The target is a phage integrase SAM-like domain-containing protein from Clostridium, and the binder is a 65-residue minibinder made of three helices. Domains of this family typically help integrases hold DNA. Every pose and every verdict below is computed, not measured at the bench.

Target sequence: MKRLKMTRVKNDKTFRSGFKEFISNCKVKNLREATINHYEISYKQIIKYLDENIEISDINKNTFEKFIVNVKEYSNANSQTLHTYSRDLKTIFHFFMDQEYMQRFKIILPRVDKYPIEAYTDEELEKLLKKA

Starting design: SNPEALRATIRMLLLEVIGEPDGIFFNMYERLRKIAERMSPEAAKIVDEVYKEVLKEKQEIQAQQ

Modelled complex:
Amino acid sequence: MKRLKMTRVKNDKTFRSGFKEFISNCKVKNLREATINHYEISYKQIIKYLDENIEISDINKNTFEKFIVNVKEYSNANSQTLHTYSRDLKTIFHFFMDQEYMQRFKIILPRVDKYPIEAYTDEELEKLLKKA
Amino acid sequence: SNPEALRATIRMLLLEVIGEPDGIFFNMYERLRKIAERMSPEAAKIVDEVYKEVLKEKQEIQAQQ
Repeated sequence: MKRLKMTRVKNDKTFRSGFKEFISNCKVKNLREATINHYEISYKQIIKYLDENIEISDINKNTFEKFIVNVKEYSNANSQTLHTYSRDLKTIFHFFMDQEYMQRFKIILPRVDKYPIEAYTDEELEKLLKKA
Repeated sequence: SNPEALRATIRMLLLEVIGEPDGIFFNMYERLRKIAERMSPEAAKIVDEVYKEVLKEKQEIQAQQ
């Protein structure tokens, strides 16, 4: 259900322009430099599979689903990388929804395949850092 | 207790994933940062500094390919 917004003179804000606003908001909120830099890096990857000139008002559930398909078909991304791109995109879209640029819909992230690789657990990482 | 030892450990852990995609690399940073900030503000600062250094190294490797 669309929220009532009384002043809609023009609705041509692009994903690119909205992303710049997202970054500005991150800076206002004093997010860590590493986090802001990560979103900038992630954006460069995301726009390979989502047109940065799309109008935010045209973004809907199908847009997100097409992004997932495009990453799967046209990239070497494994399921973990697909999940990370999707998580970052979800964060950006929620900002757009909160600004009322974009329709709200539930975003469901793709599953991550679990496989046995030697990765440190959080407990092991904690032990390593505390021991140092 | 030893900042140089902590720095070396953080660097080793980040280097283990330097060849992974950017999101996986950042995920290791986030995990280390969360642990370090519970330890001390100084530990958190060391994680941030080492991450910035290793990220630059990662980007330089990528640019040469």

The starting design lays helices 1 and 2 along the end of the target's chain, with helix 3 reaching a second patch. In helix 1, binder L6, T9 and L13 sit against a greasy strip formed by the target's L125, L128, L129 and A132. Helix 2 runs through the middle: binder L32 and I35 share that strip, while R31 pairs with the target's D122 and R38 with its E126. Further along, binder F26 rests on the target's A34, T35 and H38, and Y29 hydrogen-bonds to its R32. From helix 3, binder K52 pairs with the target's E33 and L55 touches its I41. This design is the first baseline. Each trial changes two binder residues at once, so credit or blame is usually shared.

What happens with S1K+I24V, one mutation in the leading loop and one in helix 2?

Prediction: the predicted effect is neutral, and the baseline stays. S1 only grazes the target's A132, and K1 holds no lasting contact. V24 still rests on the target's Q80, as a slightly smaller greasy side chain plausibly can.

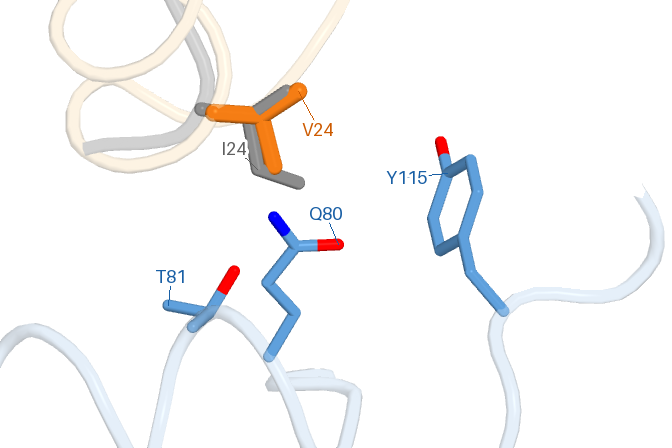
Close-up of I24V, with the old side chain in gray, the new one in orange and the target's Q80, T81 and Y115 in blue. The close-ups each come from a single predicted structure, whose polar contacts are dashed; the text counts only contacts that most of the models share.

What do R33D+I35Y do, both in helix 2?

Prediction: the predicted effect is strongly negative, so neither mutation is kept. R33 sits beside the target's R32, a like charge, and I35 lies against L125, E126 and L129. With both changed, the model finds no placement it trusts. D33 would bring a charge opposite to R32, so charge alone doesn't explain the failure; the bulkier, more polar Y35 may be to blame, but the pair isn't separated.

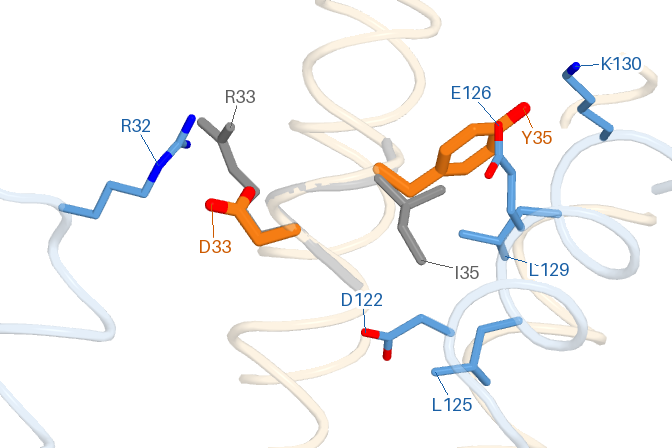
Close-up of R33D and I35Y beside the target's R32, D122, L125, E126, L129 and K130.

Does N2S+L6V, in the leading loop and helix 1, change the picture?

Prediction: there is no real change; the predicted effect is neutral and the baseline stands. Residue 2 merely brushes the target's A132 before and after. The shorter V6 loosens its hold on L129 and A132, but binder T9 and I10 now lean on L129, which may make up for it.

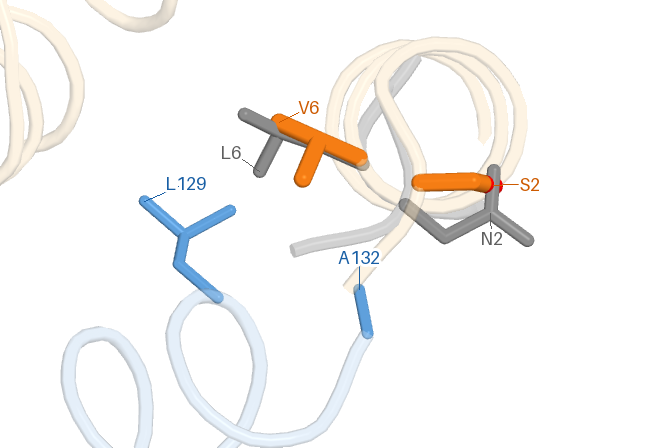
Close-up of N2S and L6V near the target's L129 and A132.

How does the baseline respond to I24M+R31N, both in helix 2?

Prediction: negative is the predicted effect, and the baseline is unchanged. M24 keeps contact with the target's Q80. R31, however, pairs with D122, hydrogen-bonds to the backbone of Y120 and lies on L125, whereas N31 just skims D122 and L125. Losing the positive charge beside an acid is the likelier cause.

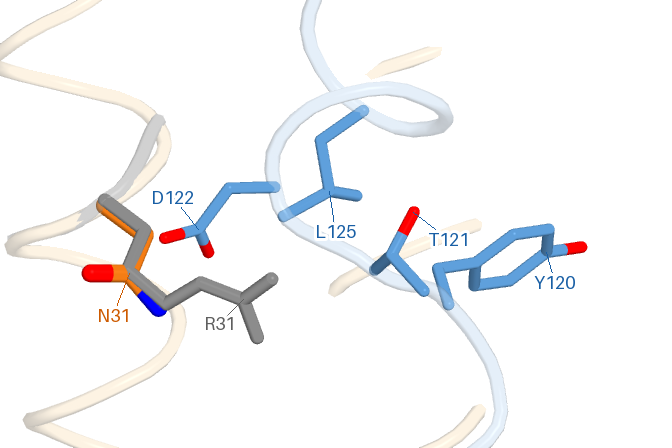
Close-up of R31N facing the target's Y120, T121, D122 and L125.

What about D22E+R33H, at the start and middle of helix 2?

Prediction: the predicted effect is positive, and both mutations enter the new baseline. D22 touches only the target's I41; the longer E22 keeps that contact and adds a hydrogen bond to H38. H33 still rests on R32, now without a full like charge next to it. Either change could help, and the trial can't say which matters more.

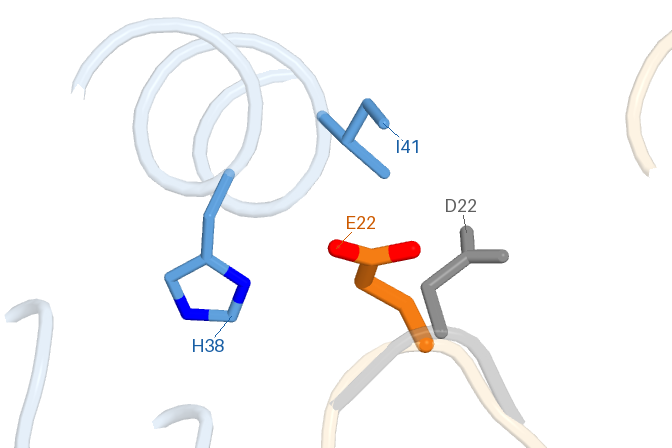
Close-up of D22E beside the target's H38 and I41.

Can helix 2 take R31M+L32W, two larger greasy surfaces side by side?

Prediction: the predicted effect is negative, and the baseline holds. R31 now pairs with both E118 and D122 of the target; M31 gives up those pairings and the hydrogen bond to Y120's backbone for contact with I117 and L125. W32 reaches L128 as well as L125 and L129, yet binder L6 and L13 lose contacts. The lost charge at 31 is a probable factor, though W32 may share the blame.

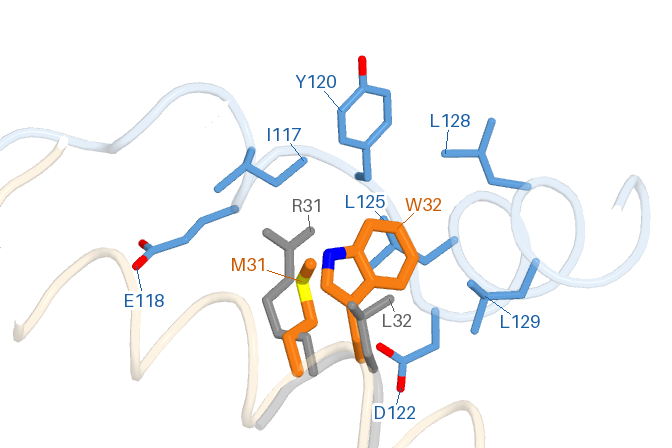
Close-up of R31M and L32W with the target's I117, E118, Y120, D122, L125, L128 and L129.

What do V50T+K52L do in helix 3?

Prediction: here the predicted effect is positive, and the baseline now includes both. Position 50 has no lasting target contact either way. K52 gives up its charge pairing with the target's E33, and L52 simply lies against that residue. The contacts don't explain why this trade should help.

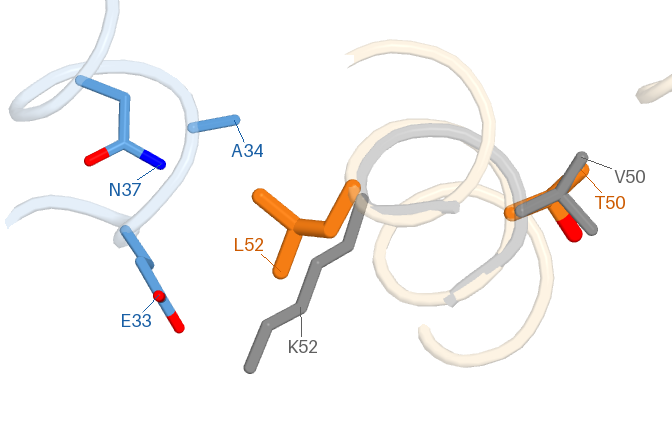
Close-up of V50T and K52L near the target's E33, A34 and N37.

And R31Y+A36K, again in helix 2?

Prediction: the predicted effect is strongly negative, and the baseline remains. Y31 loses R31's charge pairings with the target's E118 and D122 and merely skims E118. K36 adds a positive charge near the target's R32. Both changes look unfavorable on charge, and the trial doesn't separate them.

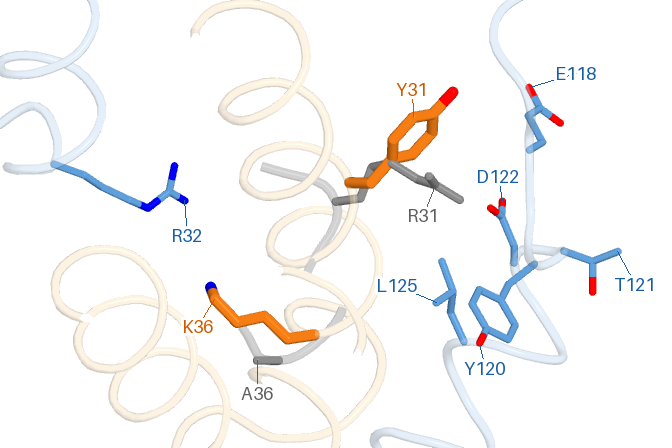
Close-up of R31Y and A36K around the target's R32, E118, Y120, T121, D122 and L125.

What follows from P21V+F26A, in the loop before helix 2 and within it?

Prediction: a strongly negative predicted effect, with the baseline untouched. P21 only brushes the target's T81, while F26 covers A34, T35 and H38. The model offers no pose it trusts for the pair. Shrinking F26 to a small alanine is the more likely culprit, since it had more to lose.

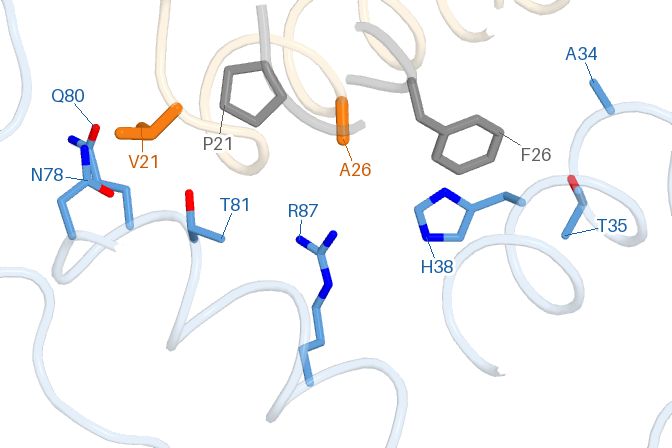
Close-up of P21V and F26A near the target's A34, T35, H38, N78, Q80, T81 and R87.

What if F26 becomes proline, in L6V+F26P?

Prediction: the predicted effect is again strongly negative, and the baseline stays put. No dependable pose emerges, so there are no new contacts to read. L6V was harmless beside N2S in an earlier baseline, which points toward F26P: proline tends to disrupt a helix, and it also removes the aromatic ring facing the target's A34, T35 and H38.

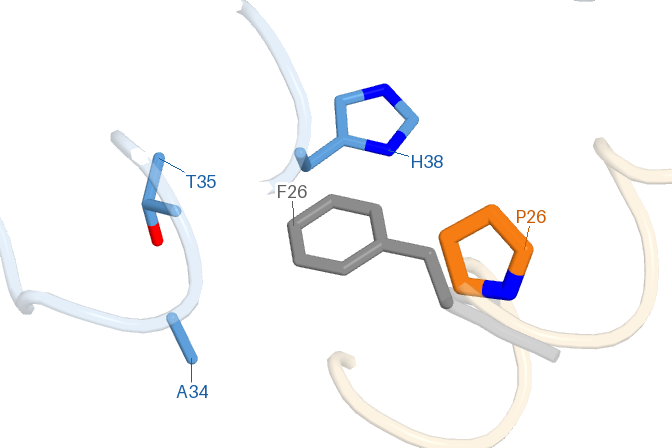
Close-up of F26P beside the target's A34, T35 and H38.

Do E22D+Y51N, in helices 2 and 3, suit the baseline?

Prediction: the predicted effect is strongly negative; the baseline keeps E22 and Y51. D22 still meets the target's I41 but loses the hydrogen bond to H38, perhaps because its side chain is shorter. N51 only grazes A34, where Y51 lay flush. Either loss could contribute.

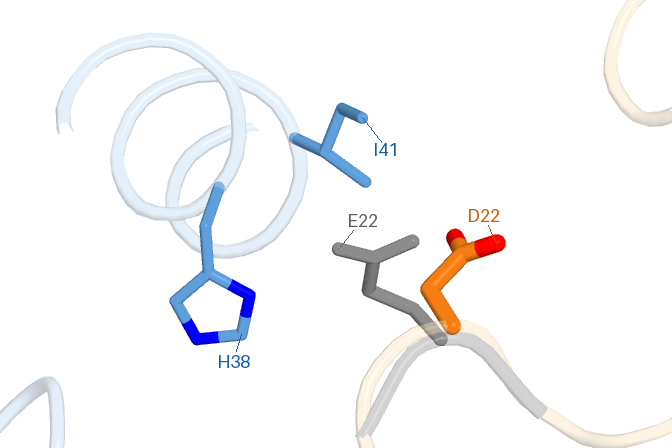
Close-up of E22D beside the target's H38 and I41.

How does E16V+F26M fare, in helices 1 and 2?

Prediction: strongly negative is the predicted effect, so the baseline carries on. V16 still touches the target's Y120 but can't hydrogen-bond to it as E16 does. M26 keeps H38 and loses A34 and T35. The missing aromatic ring is a reasonable suspect, though E16V may add to the damage.

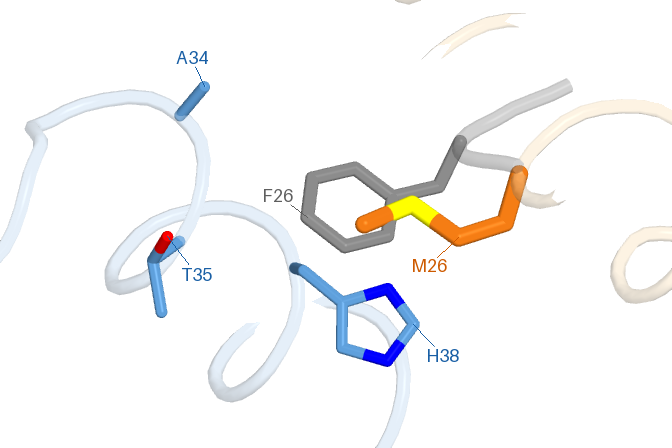
Close-up of F26M beside the target's A34, T35 and H38.

Does an aromatic replacement behave differently, in L6M+F26Y?

Prediction: the predicted effect is negative, and neither mutation is adopted. Y26 gains a hydrogen bond to the target's T35 and keeps H38, but its contact with A34 goes. M6 touches L129 and A132 more lightly than L6 does. The added hydroxyl may fit this partly greasy spot poorly, though M6 could also contribute.

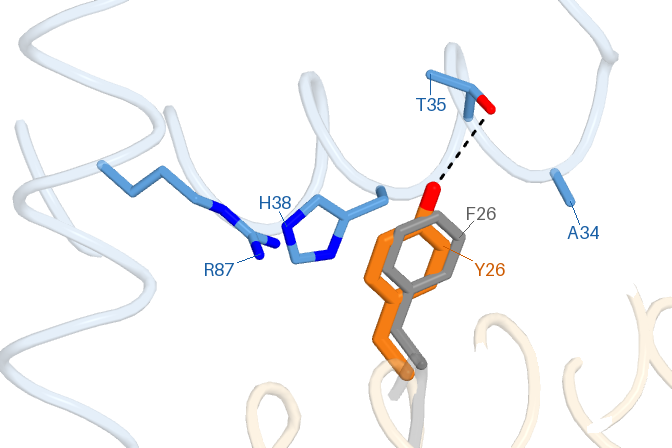
Close-up of F26Y with the target's A34, T35, H38 and R87.

What becomes of E22F+L52N, in helices 2 and 3?

Prediction: the predicted effect is negative, and the baseline stands. F22 stays against the target's I41 but can't replace E22's hydrogen bond to H38. N52 only skims E33 and N37, where L52 had firmer contact with E33. A polar group lost at one site and a greasy one at the other may both count.

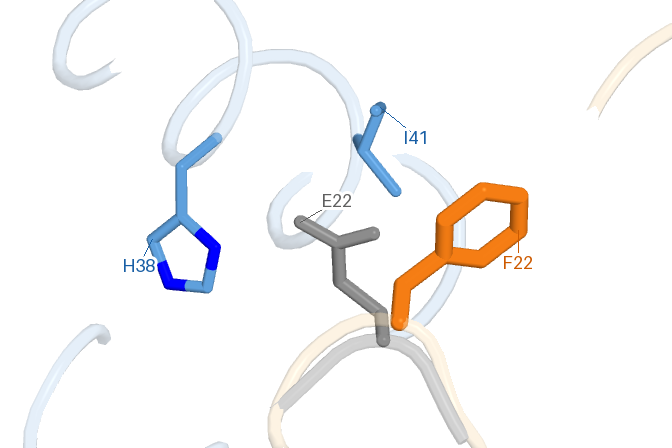
Close-up of E22F beside the target's H38 and I41.

Can I24V+L32F be absorbed by helix 2?

Prediction: the predicted effect is neutral, and the baseline doesn't move. V24 keeps the target's Q80 but drops I117. F32 stays on L125 and lets go of L129, while binder I10 picks L129 up. Both new side chains remain greasy, which may be why the site tolerates them.

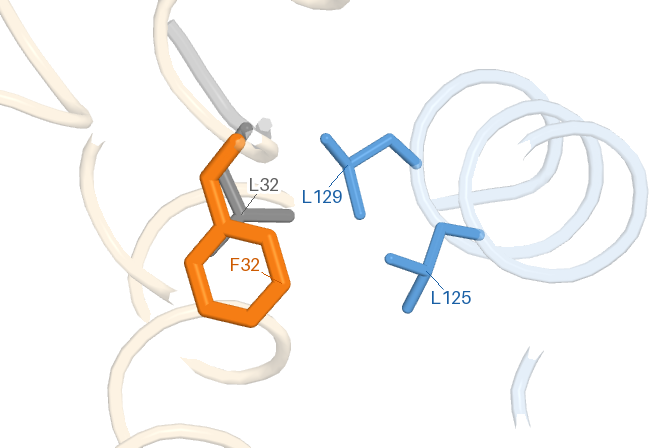
Close-up of L32F beside the target's L125 and L129.

What does E16R+G23A do, one mutation in helix 1 and one at the start of helix 2?

Prediction: little changes; the predicted effect is neutral and the baseline is retained. R16 loses E16's hydrogen bond to the target's Y120 but still lies against it. A23 gains contact with T81 and T84, which may offset that loss.

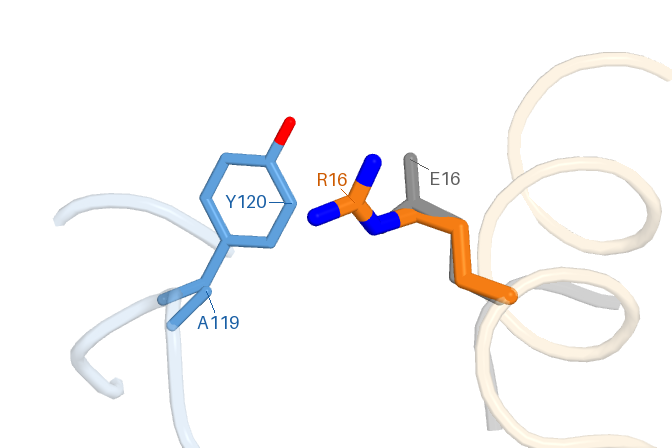
Close-up of E16R near the target's A119 and Y120.

Is a charge pairing a fair swap for an aromatic ring, in E22N+Y29D?

Prediction: the predicted effect is strongly negative, and the baseline stays. D29 does pair with the target's R32, but Y29's contact with A34 disappears. N22 only brushes I41 and loses H38. The new charge pairing evidently doesn't cover the combined losses.

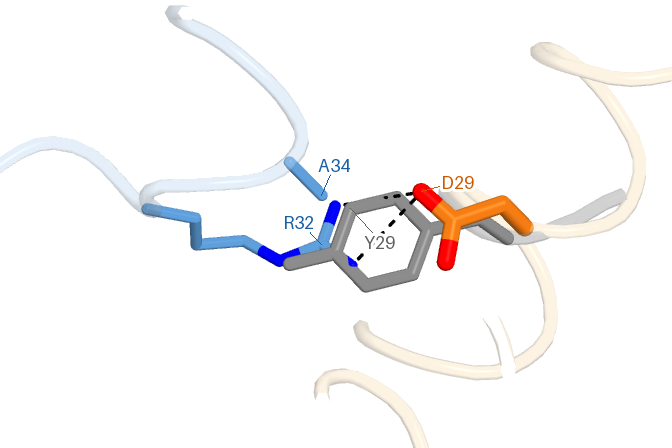
Close-up of Y29D between the target's R32 and A34.

Do L13I+K34R, in helices 1 and 2, make a difference?

Prediction: the predicted effect is positive, and both join the baseline. I13 touches the same target residues as L13 did: Y120, L125 and L128. Position 34 has no lasting target contact before or after. Binder L52 now also reaches A34, but the contacts give no clear reason for the gain.

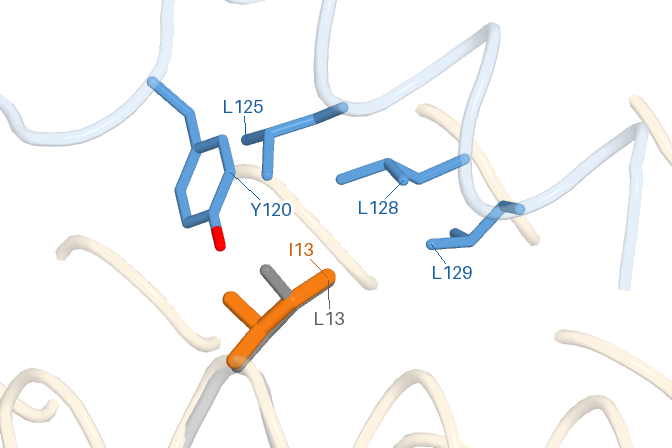
Close-up of L13I with the target's Y120, L125, L128 and L129.

The overall best design is this last baseline, carrying D22E+R33H+V50T+K52L+L13I+K34R. It is predicted to be far better than the starting design.

Final design: SNPEALRATIRMILLEVIGEPEGIFFNMYERLHRIAERMSPEAAKIVDETYLEVLKEKQEIQAQQ

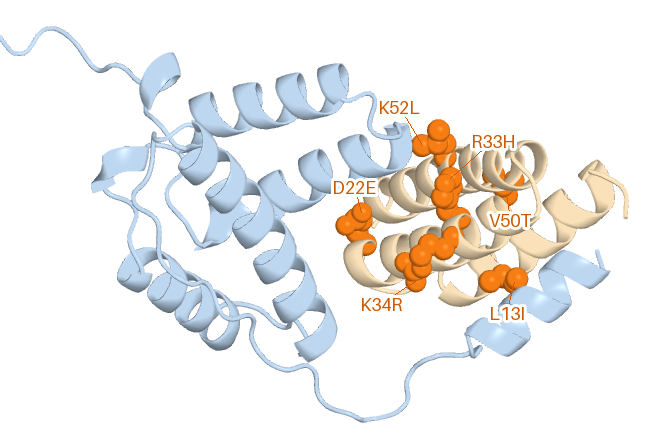
The whole final complex, with the target in pale blue, the binder in pale orange and the side chains that differ from the start as orange spheres.

What does this target want from a binder? The predictions favor a greasy face against L125, L128, L129 and A132, supplied by binder positions 6, 13, 32 and 35. Exact shape seems flexible in places: L6V and L32F each appear in a neutral pair. Beside that strip, the acids E118 and D122 call for a positive side chain, and R31 fills the role; asparagine, methionine and tyrosine there all came in losing pairs.

At the A34, T35 and H38 patch, the predictions favor phenylalanine at position 26. Alanine, proline, methionine and tyrosine all fell short, each alongside a second mutation. Nearby, E22 suits H38 and I41 better than the aspartate, asparagine or phenylalanine tried, with the same caution about pairs. Y29 and Y51 look worth keeping for their contact with A34, and leucine at 52 looks better than asparagine, though neither case is isolated.

The things to avoid are extra positive charge near the target's R32, polar replacements on the greasy strip, and giving up a well-placed side chain for a single new charge pairing. Positions 16 and 24 seem more forgiving. Some gains, notably V50T+K52L and L13I+K34R, have no clear explanation in the contacts, so they are better treated as leads to test than as rules.